Designing a nanobody against a Parabacteroides DUF4248 protein

The target was a DUF4248 domain-containing protein from Parabacteroides, or possibly one domain of it: MKIQTYSTKELAMMYFDSEPSSSTRQLKSWIERNKELKIKLIANGYSNRQRIWTPKQVELLFHYLGEP

The starting nanobody, numbered sequentially rather than by an antibody scheme, was: QVQLVESGGGLVQPGGSLRLSCAASGFGGLPGYDIILGWFRQAPGQGLEAVAAIDYDSPLTYYADSVKGRFTISRDNSKNTLYLQMNSLRAEDTAVYYCAAHVTPDDDPDYSDFYWGQGTLVTVSS

Here is the predicted structure of the unmutated complex.
């Protein structure tokens, strides 16, 4: 998967094969359960309500959760 | 209500040390919350930069690459106090330093919030 800008919905549906709202909740739950990822995302401007992920945040996500 | 008050800033020469403190109130010992404490800084004309962070309940820490090996974050939960030990200070460390808490309810992780102190100025100059 390419490291680039993605929407929250795009990322969630890449990881989970569910309806968009369910996939988004599951992605957020995985972030909350991975404290190393969460602390680094927060340090790089992560917000629970963000709609667009920067390439750096995407890189962190793929590193800690694996590529979808 | 979460409140954060920084202290310990000042003027120091390059190579010197300072220890920042952040007195926290309003969240110590509350069950059902996930708390990450941190230090951020803003140099004149620059954006806000995360410096270090620590989990409230575990030894998990984060440091920016620019401060690794020089700065140490720590906490004393019995005193509700967060610390930043800054060693080998450089001119580029000059900034206003902010204490911050990121608080997430365990039962509703979508409703997290940041709480910020007022900041303390650190000046590193000859």
């Amino acid at each position: 998967m390419k490291i680039q800008t993605y929407s929250t919905k795009e990322l969630a549906m890449m990881y989970f094969d569910s309806e968009p709202s369910s996939s988004t909740r599951q992605l957020k739950s995985w972030i909350e359960r991975n404290k190393e990822l969460k602390i680094k995302l927060i340090a790089n401007g992560y917000s629970n309500r963000q709609r667009i992920w920067t390439p750096k945040q995407v890189e962190l996500l793929f590193h800690y959760l694996g590529e979808p | 209500q979460v409140q954060l008050v920084e202290s310990g800033g000042g003027l120091v020469q390059p190579g010197g040390s300072l220890r920042l403190s952040c007195a926290a109130s309003g969240f110590g010992g509350l069950p059902g919350y996930d708390i990450i404490l941190g230090w951020f800084r803003q140099a004149p004309g620059q954006g806000l930069e995360a410096v270090a962070a620590i989990d409230y309940d575990s030894p998990l820490t984060y440091y920016a690459d620019s401060v690794k090996g020089r700065f140490t974050i720590s906490r004393d939960n019995s005193k509700n106090t967060l610390y930043l030990q800054m060693n080998s200070l450089r001119a580029e460390d000059t900034a206003v330093y902010y204490c911050a808490a990121h608080v997430t309810p365990d039962d509703d992780p979508d409703y997290s919030d940041f709480y910020w102190g007022q900041g303390t100025l650190v000046t590193v100059s000859s």

Every structure and outcome described here was computed, and none was measured.

The first step made D55I+T104R in the nanobody, and predicted affinity fell. D55 in CDR2 had formed a salt bridge with target K35, and T104 in CDR3 a hydrogen bond with target K38. The mutant could not be placed reliably on the target. Removing an acid and adding a base near two lysines probably spoiled the charge match, though neither mutation was tested alone. The starting design was kept.

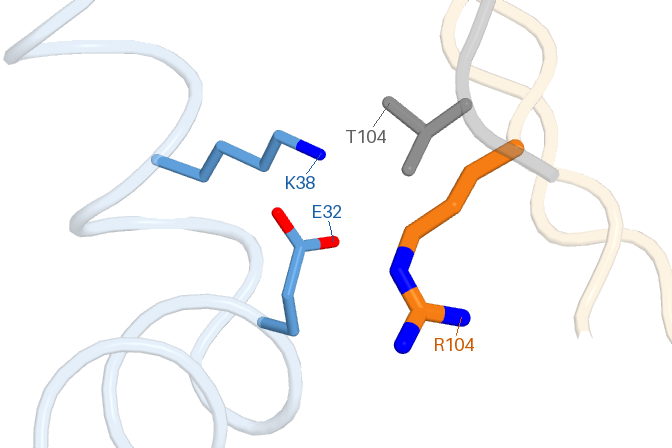
T104R is shown with target E32 and K38, with the old side chain gray, the new one orange and target residues blue. The close-ups each come from a single predicted structure, whose polar contacts are dashed; a bond that most other predictions lack is treated as absent in the text.

Next came P109R+Y111H in CDR3, which left predicted affinity about the same and was not adopted. Arginine kept the backbone hydrogen bond that proline had made to target N48 and added contact with target E32. Histidine, like the tyrosine before it, only grazed N48. Bringing a positive side chain to that glutamate gave no evident benefit.

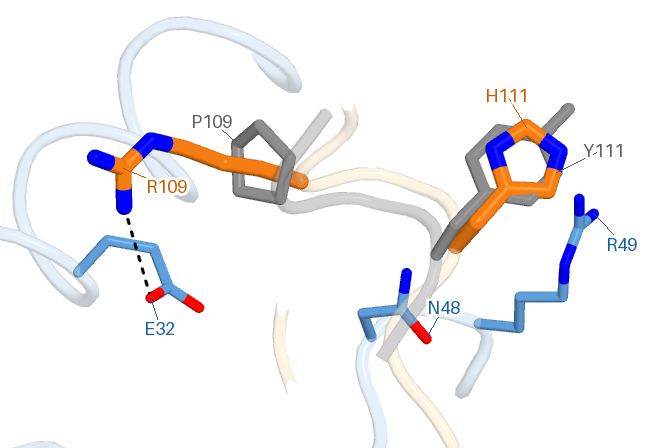
P109R+Y111H is shown with target E32, N48 and R49.

With T104V+F114L, also in CDR3, the modelled interface deteriorated, and the pair was dropped. T104 had hydrogen-bonded to target K38 and F114 had rested against target I42, but the mutant had no dependable binding geometry. Valine resembles threonine in shape but lacks its hydroxyl, so a lost hydrogen bond was a plausible cause.

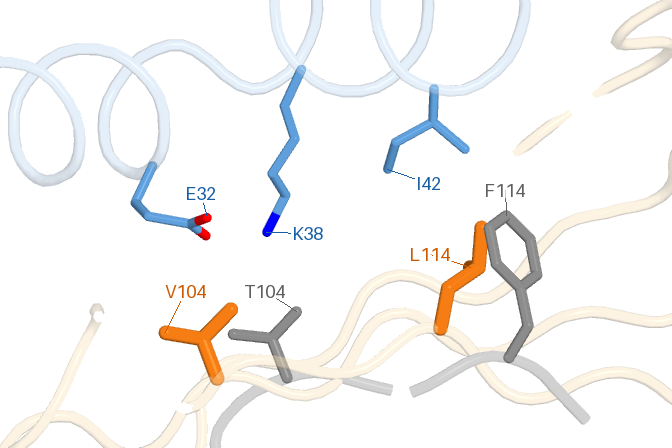
T104V+F114L appears with target E32, K38 and I42.

L60W+D110H was predicted to be damaging and was discarded. L60 in CDR2 had lain against target K35 and E36, while D110 in CDR3 had formed a salt bridge with target K28. The new complex was too uncertain to show whether the bulky tryptophan, the lost charge or both were responsible.

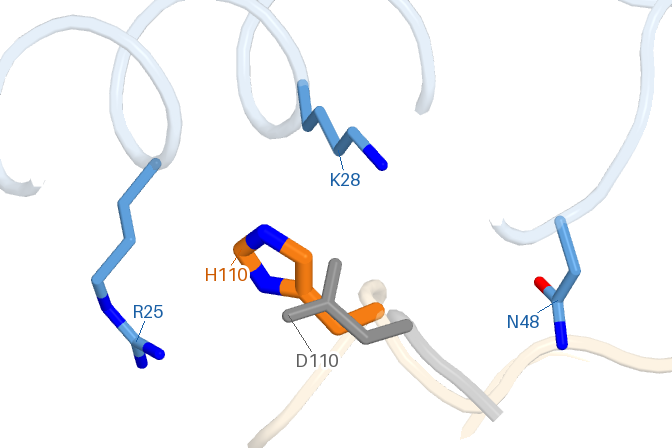
D110H is shown with target R25, K28 and N48.

The next step, D34Q+Y62I, scored level with the starting design, which stayed in place. D34 in CDR1 had formed salt bridges with target K35 and K38 while lying near the like charge of target E32; glutamine only brushed all three. In CDR2, isoleucine kept the tyrosine's contacts with target I39 and K40 but lost A43. Relief of repulsion may have offset the losses.

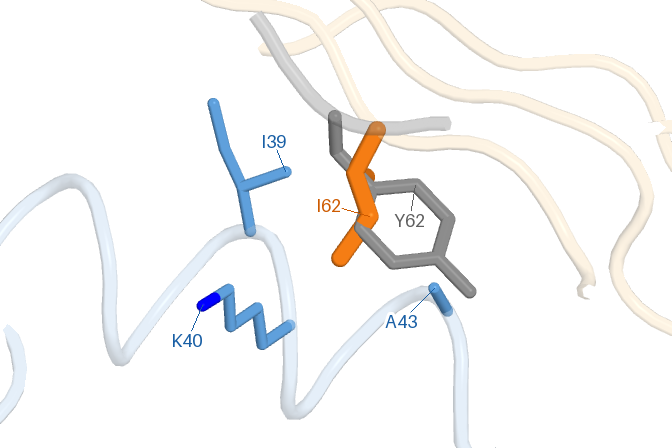
Y62I is shown with target I39, K40 and A43.

D110L alone was predicted to be tolerated, with no gain to carry forward. The salt bridge to target K28 gave way to packing against target R25 and K28 and a backbone hydrogen bond to target N48. Arginine and lysine have long hydrocarbon stems, and contact with these may have made up for the charge pair.

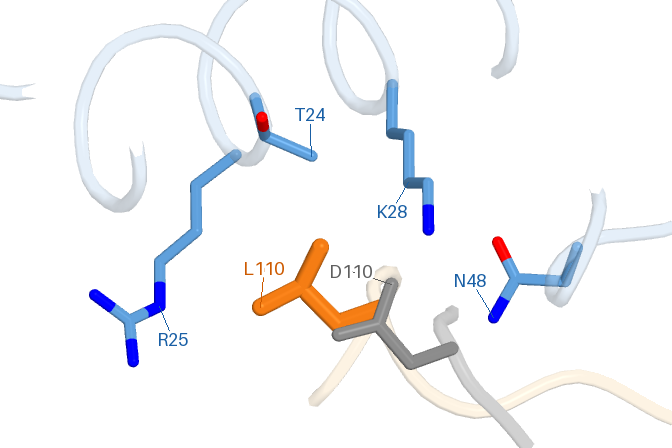
D110L appears with target T24, R25, K28 and N48.

After A53Y in CDR2, predicted affinity decreased, so alanine was retained. Its methyl group had sat against target I39, and with tyrosine there the nanobody found no convincing placement. The likeliest reading was that an aromatic ring needed more room than the target's helix allowed.

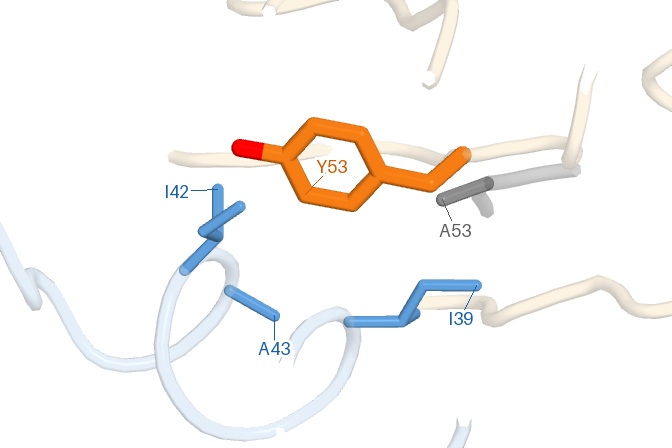
A53Y is shown with target I39, I42 and A43.

D110N made little difference to predicted affinity and was set aside. Asparagine, similar to aspartate in size but neutral, gave up the salt bridge and made only glancing contact with target K28 and N48. Since nothing substantial replaced it, that salt bridge appeared to contribute little.

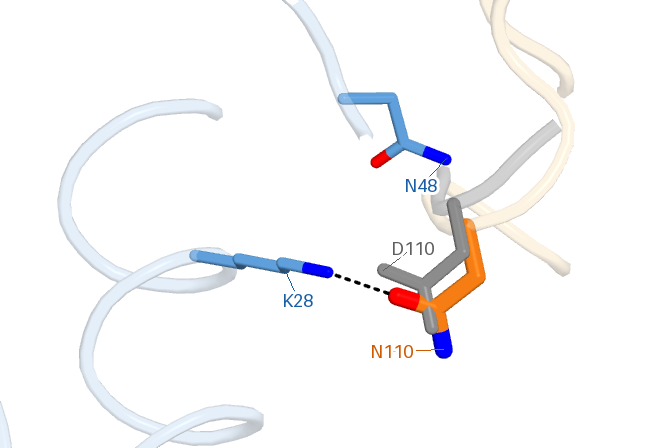
D110N is shown with target K28 and N48.

P31T+F114L was predicted to be tolerated but did not displace the starting design. Position 31 in CDR1 had no lasting target contact with either side chain, and leucine lost the phenylalanine's contact with target I42. That contact thus seemed dispensable, which pointed to T104V, alone or in combination, as the trouble in the earlier T104V+F114L.

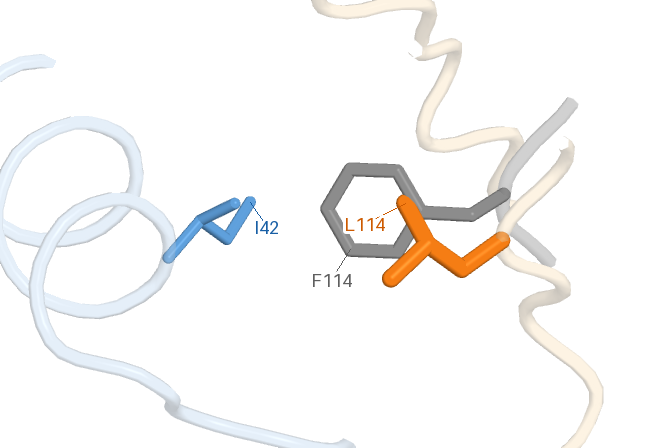
F114L appears with target I42.

With D34Q+L60Y, predicted affinity held steady, and neither mutation was kept. Glutamine replaced the aspartate's salt bridges with a hydrogen bond to target K35. Tyrosine still lay against K35 but lost the leucine's contact with target E36. Binder position 60 could therefore accommodate an aromatic ring, and position 34 again managed without a charge.

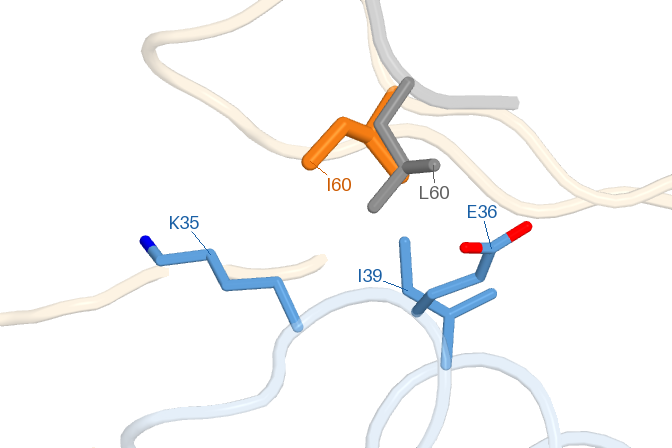
L60I is shown with target K35, E36 and I39.



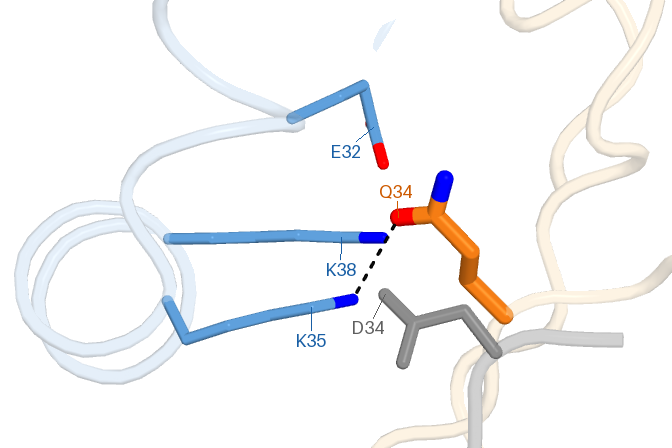
D34Q is shown with target E32, K35 and K38.

Just before that pair, L60I+H102A had scored below the starting design and been rejected. L60 had touched target K35 and E36, and H102 in CDR3 had leaned on target I42; no trustworthy complex emerged for the mutant. Alanine may have left a gap over I42, although the altered branching of isoleucine could also have mattered.

P109S+D110Y left the modelled interface neither better nor worse and was not carried forward. Serine lost the backbone hydrogen bond to target N48 and only skimmed target K28. Tyrosine lay against target R25 and K28, with backbone hydrogen bonds to K28 and N48, while binder Y111 gained contact with target R49. The added contacts brought no net predicted benefit.

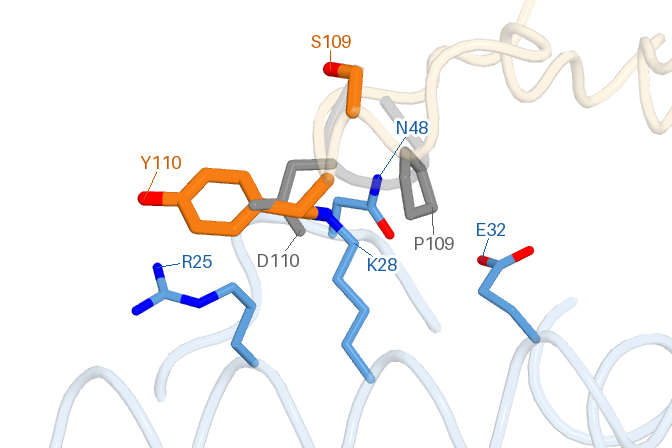
P109S+D110Y is shown with target R25, K28, E32 and N48.

With H102Y, predicted affinity rose, and this variant became the best design so far. Tyrosine kept the histidine's contact with target I42 and also reached target K38. Its larger ring probably covered more of the nonpolar surface formed by the isoleucine and the lysine's stem, about one helical turn apart. As the only mutation in the step, it could take the credit.

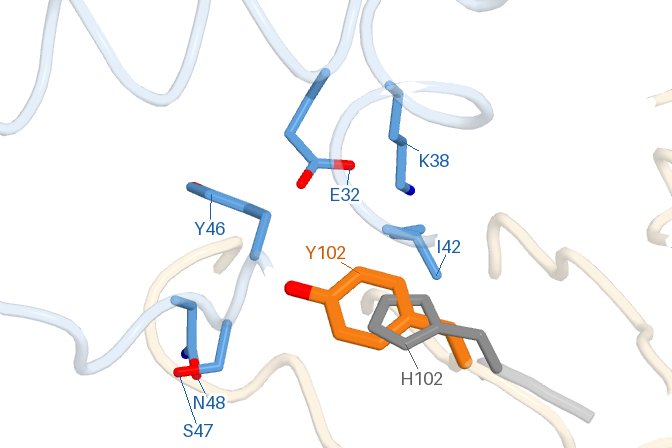
H102Y appears with target E32, K38, I42, Y46, S47 and N48.

A53N+D110M was added to that design, and predicted affinity increased greatly, so both mutations were kept. Asparagine preserved the contact with target I39 and hydrogen-bonded to its backbone. Methionine exchanged the salt bridge to target K28 and a backbone hydrogen bond to target N48 for packing against target R25 and K28, whose stems may suit a flexible nonpolar chain. Elsewhere, binder I36 reached target I42, binder Y102 gained hydrogen bonds to target K28 and E32, and binder D34 no longer lay close to E32. The interface seemed to have resettled, and the step did not separate the two mutations.

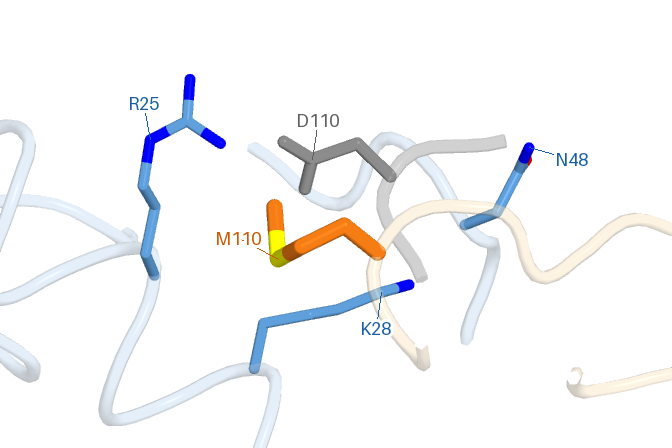
D110M is shown with target R25, K28 and N48.

T104N+P109D scored below the best design so far and was dropped. In that design, T104 touched target E32 and hydrogen-bonded to both E32 and K38; asparagine kept only the bond to E32. Aspartate retained the proline's contact with E32 and added a hydrogen bond to target S29 and a salt bridge to target R33. Binder S112 switched its hydrogen bond from target K28 to E32, while binder Y102 and D113 lost contacts with target Y46 and N48, respectively. The new polar links apparently did not repay the disturbance across CDR3.

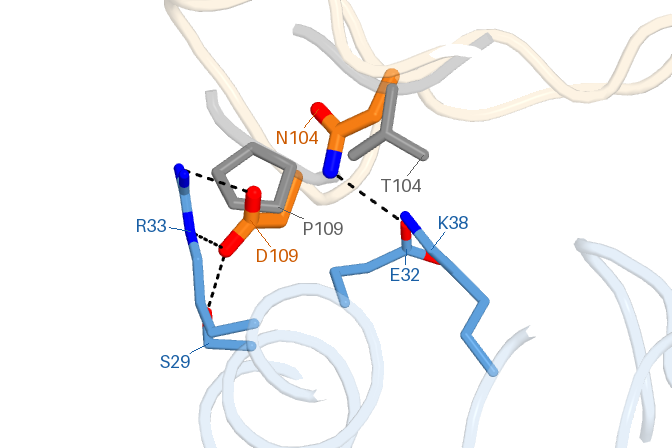
T104N+P109D is shown with target S29, E32, R33 and K38.

N53A+P105A left predicted affinity essentially unchanged and was not adopted. The restored alanine still touched target I39 but lost the hydrogen bond, and position 105 in CDR3 had no stable target contact either way. Binder P109 gained contact with target S29, while binder Y62, Y102 and T104 lost links to target K40, K28 and K38, respectively. This hinted that D110M had mattered more than A53N in the earlier gain, although P105A could have masked a loss.

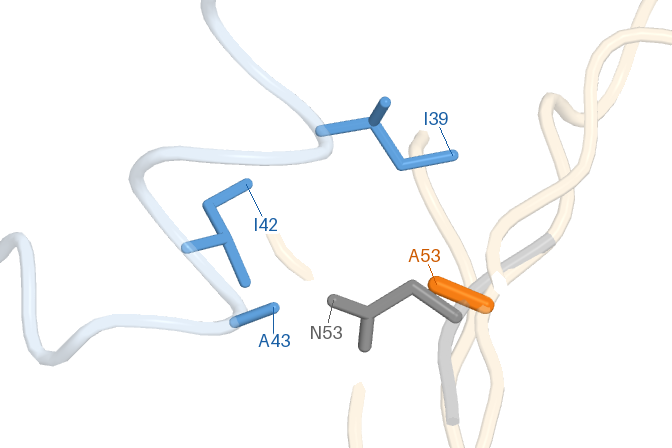
N53A appears with target I39, I42 and A43.

With P105A+D106L in CDR3, the modelled interface improved, and both mutations were kept. Position 105 still made no persistent contact, and leucine preserved the aspartate's backbone hydrogen bond to target R33. Binder P109 gained contact with target S29, but it had also done so in the previous step without net benefit. The contacts therefore did not explain the improvement; a change in the loop's shape or charge was possible.

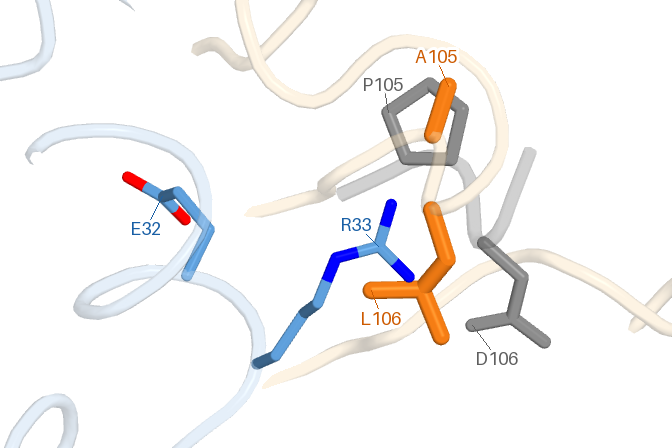
P105A+D106L is shown with target E32 and R33.

The best design overall carried A53N+H102Y+P105A+D106L+D110M and scored far above the start, with an interface predicted at moderate confidence. Its sequence was: QVQLVESGGGLVQPGGSLRLSCAASGFGGLPGYDIILGWFRQAPGQGLEAVANIDYDSPLTYYADSVKGRFTISRDNSKNTLYLQMNSLRAEDTAVYYCAAYVTALDDPMYSDFYWGQGTLVTVSS

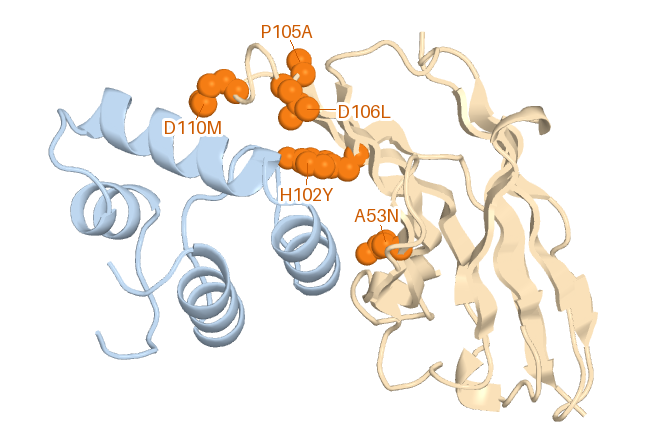
The whole final complex is shown with the target pale blue, the binder pale orange and the side chains that differ from the start as orange spheres.

The predictions favored a binder that covered the target's helical patch of I39, I42 and A43, here using binder I36, A50, N53, Y62, Y102 and F114. Tyrosine at binder position 102 was the only gain traced to a single mutation; in the final model it touched target K38, I42, Y46 and N48 and hydrogen-bonded to E32. Binder position 53 suited a small side chain, alanine or asparagine, and the asparagine's hydrogen bond did not persist in the final model.

Around that patch, the predictions favored keeping binder D55 against target K35 and the hydroxyl of binder T104 between target E32 and K38, though the evidence came from paired mutations. The acids at binder positions 34 and 110 were replaceable. Methionine at 110, lying against target R25 and K28, belonged to the largest gain, although leucine and tyrosine there had brought none in the starting background. Alanine at 105 and leucine at 106 were favored as a pair. The predictions argued against a bulky ring at 53 and, less directly, against replacing T104, shrinking 102 to alanine, or adding polar contacts at the cost of those CDR3 already made.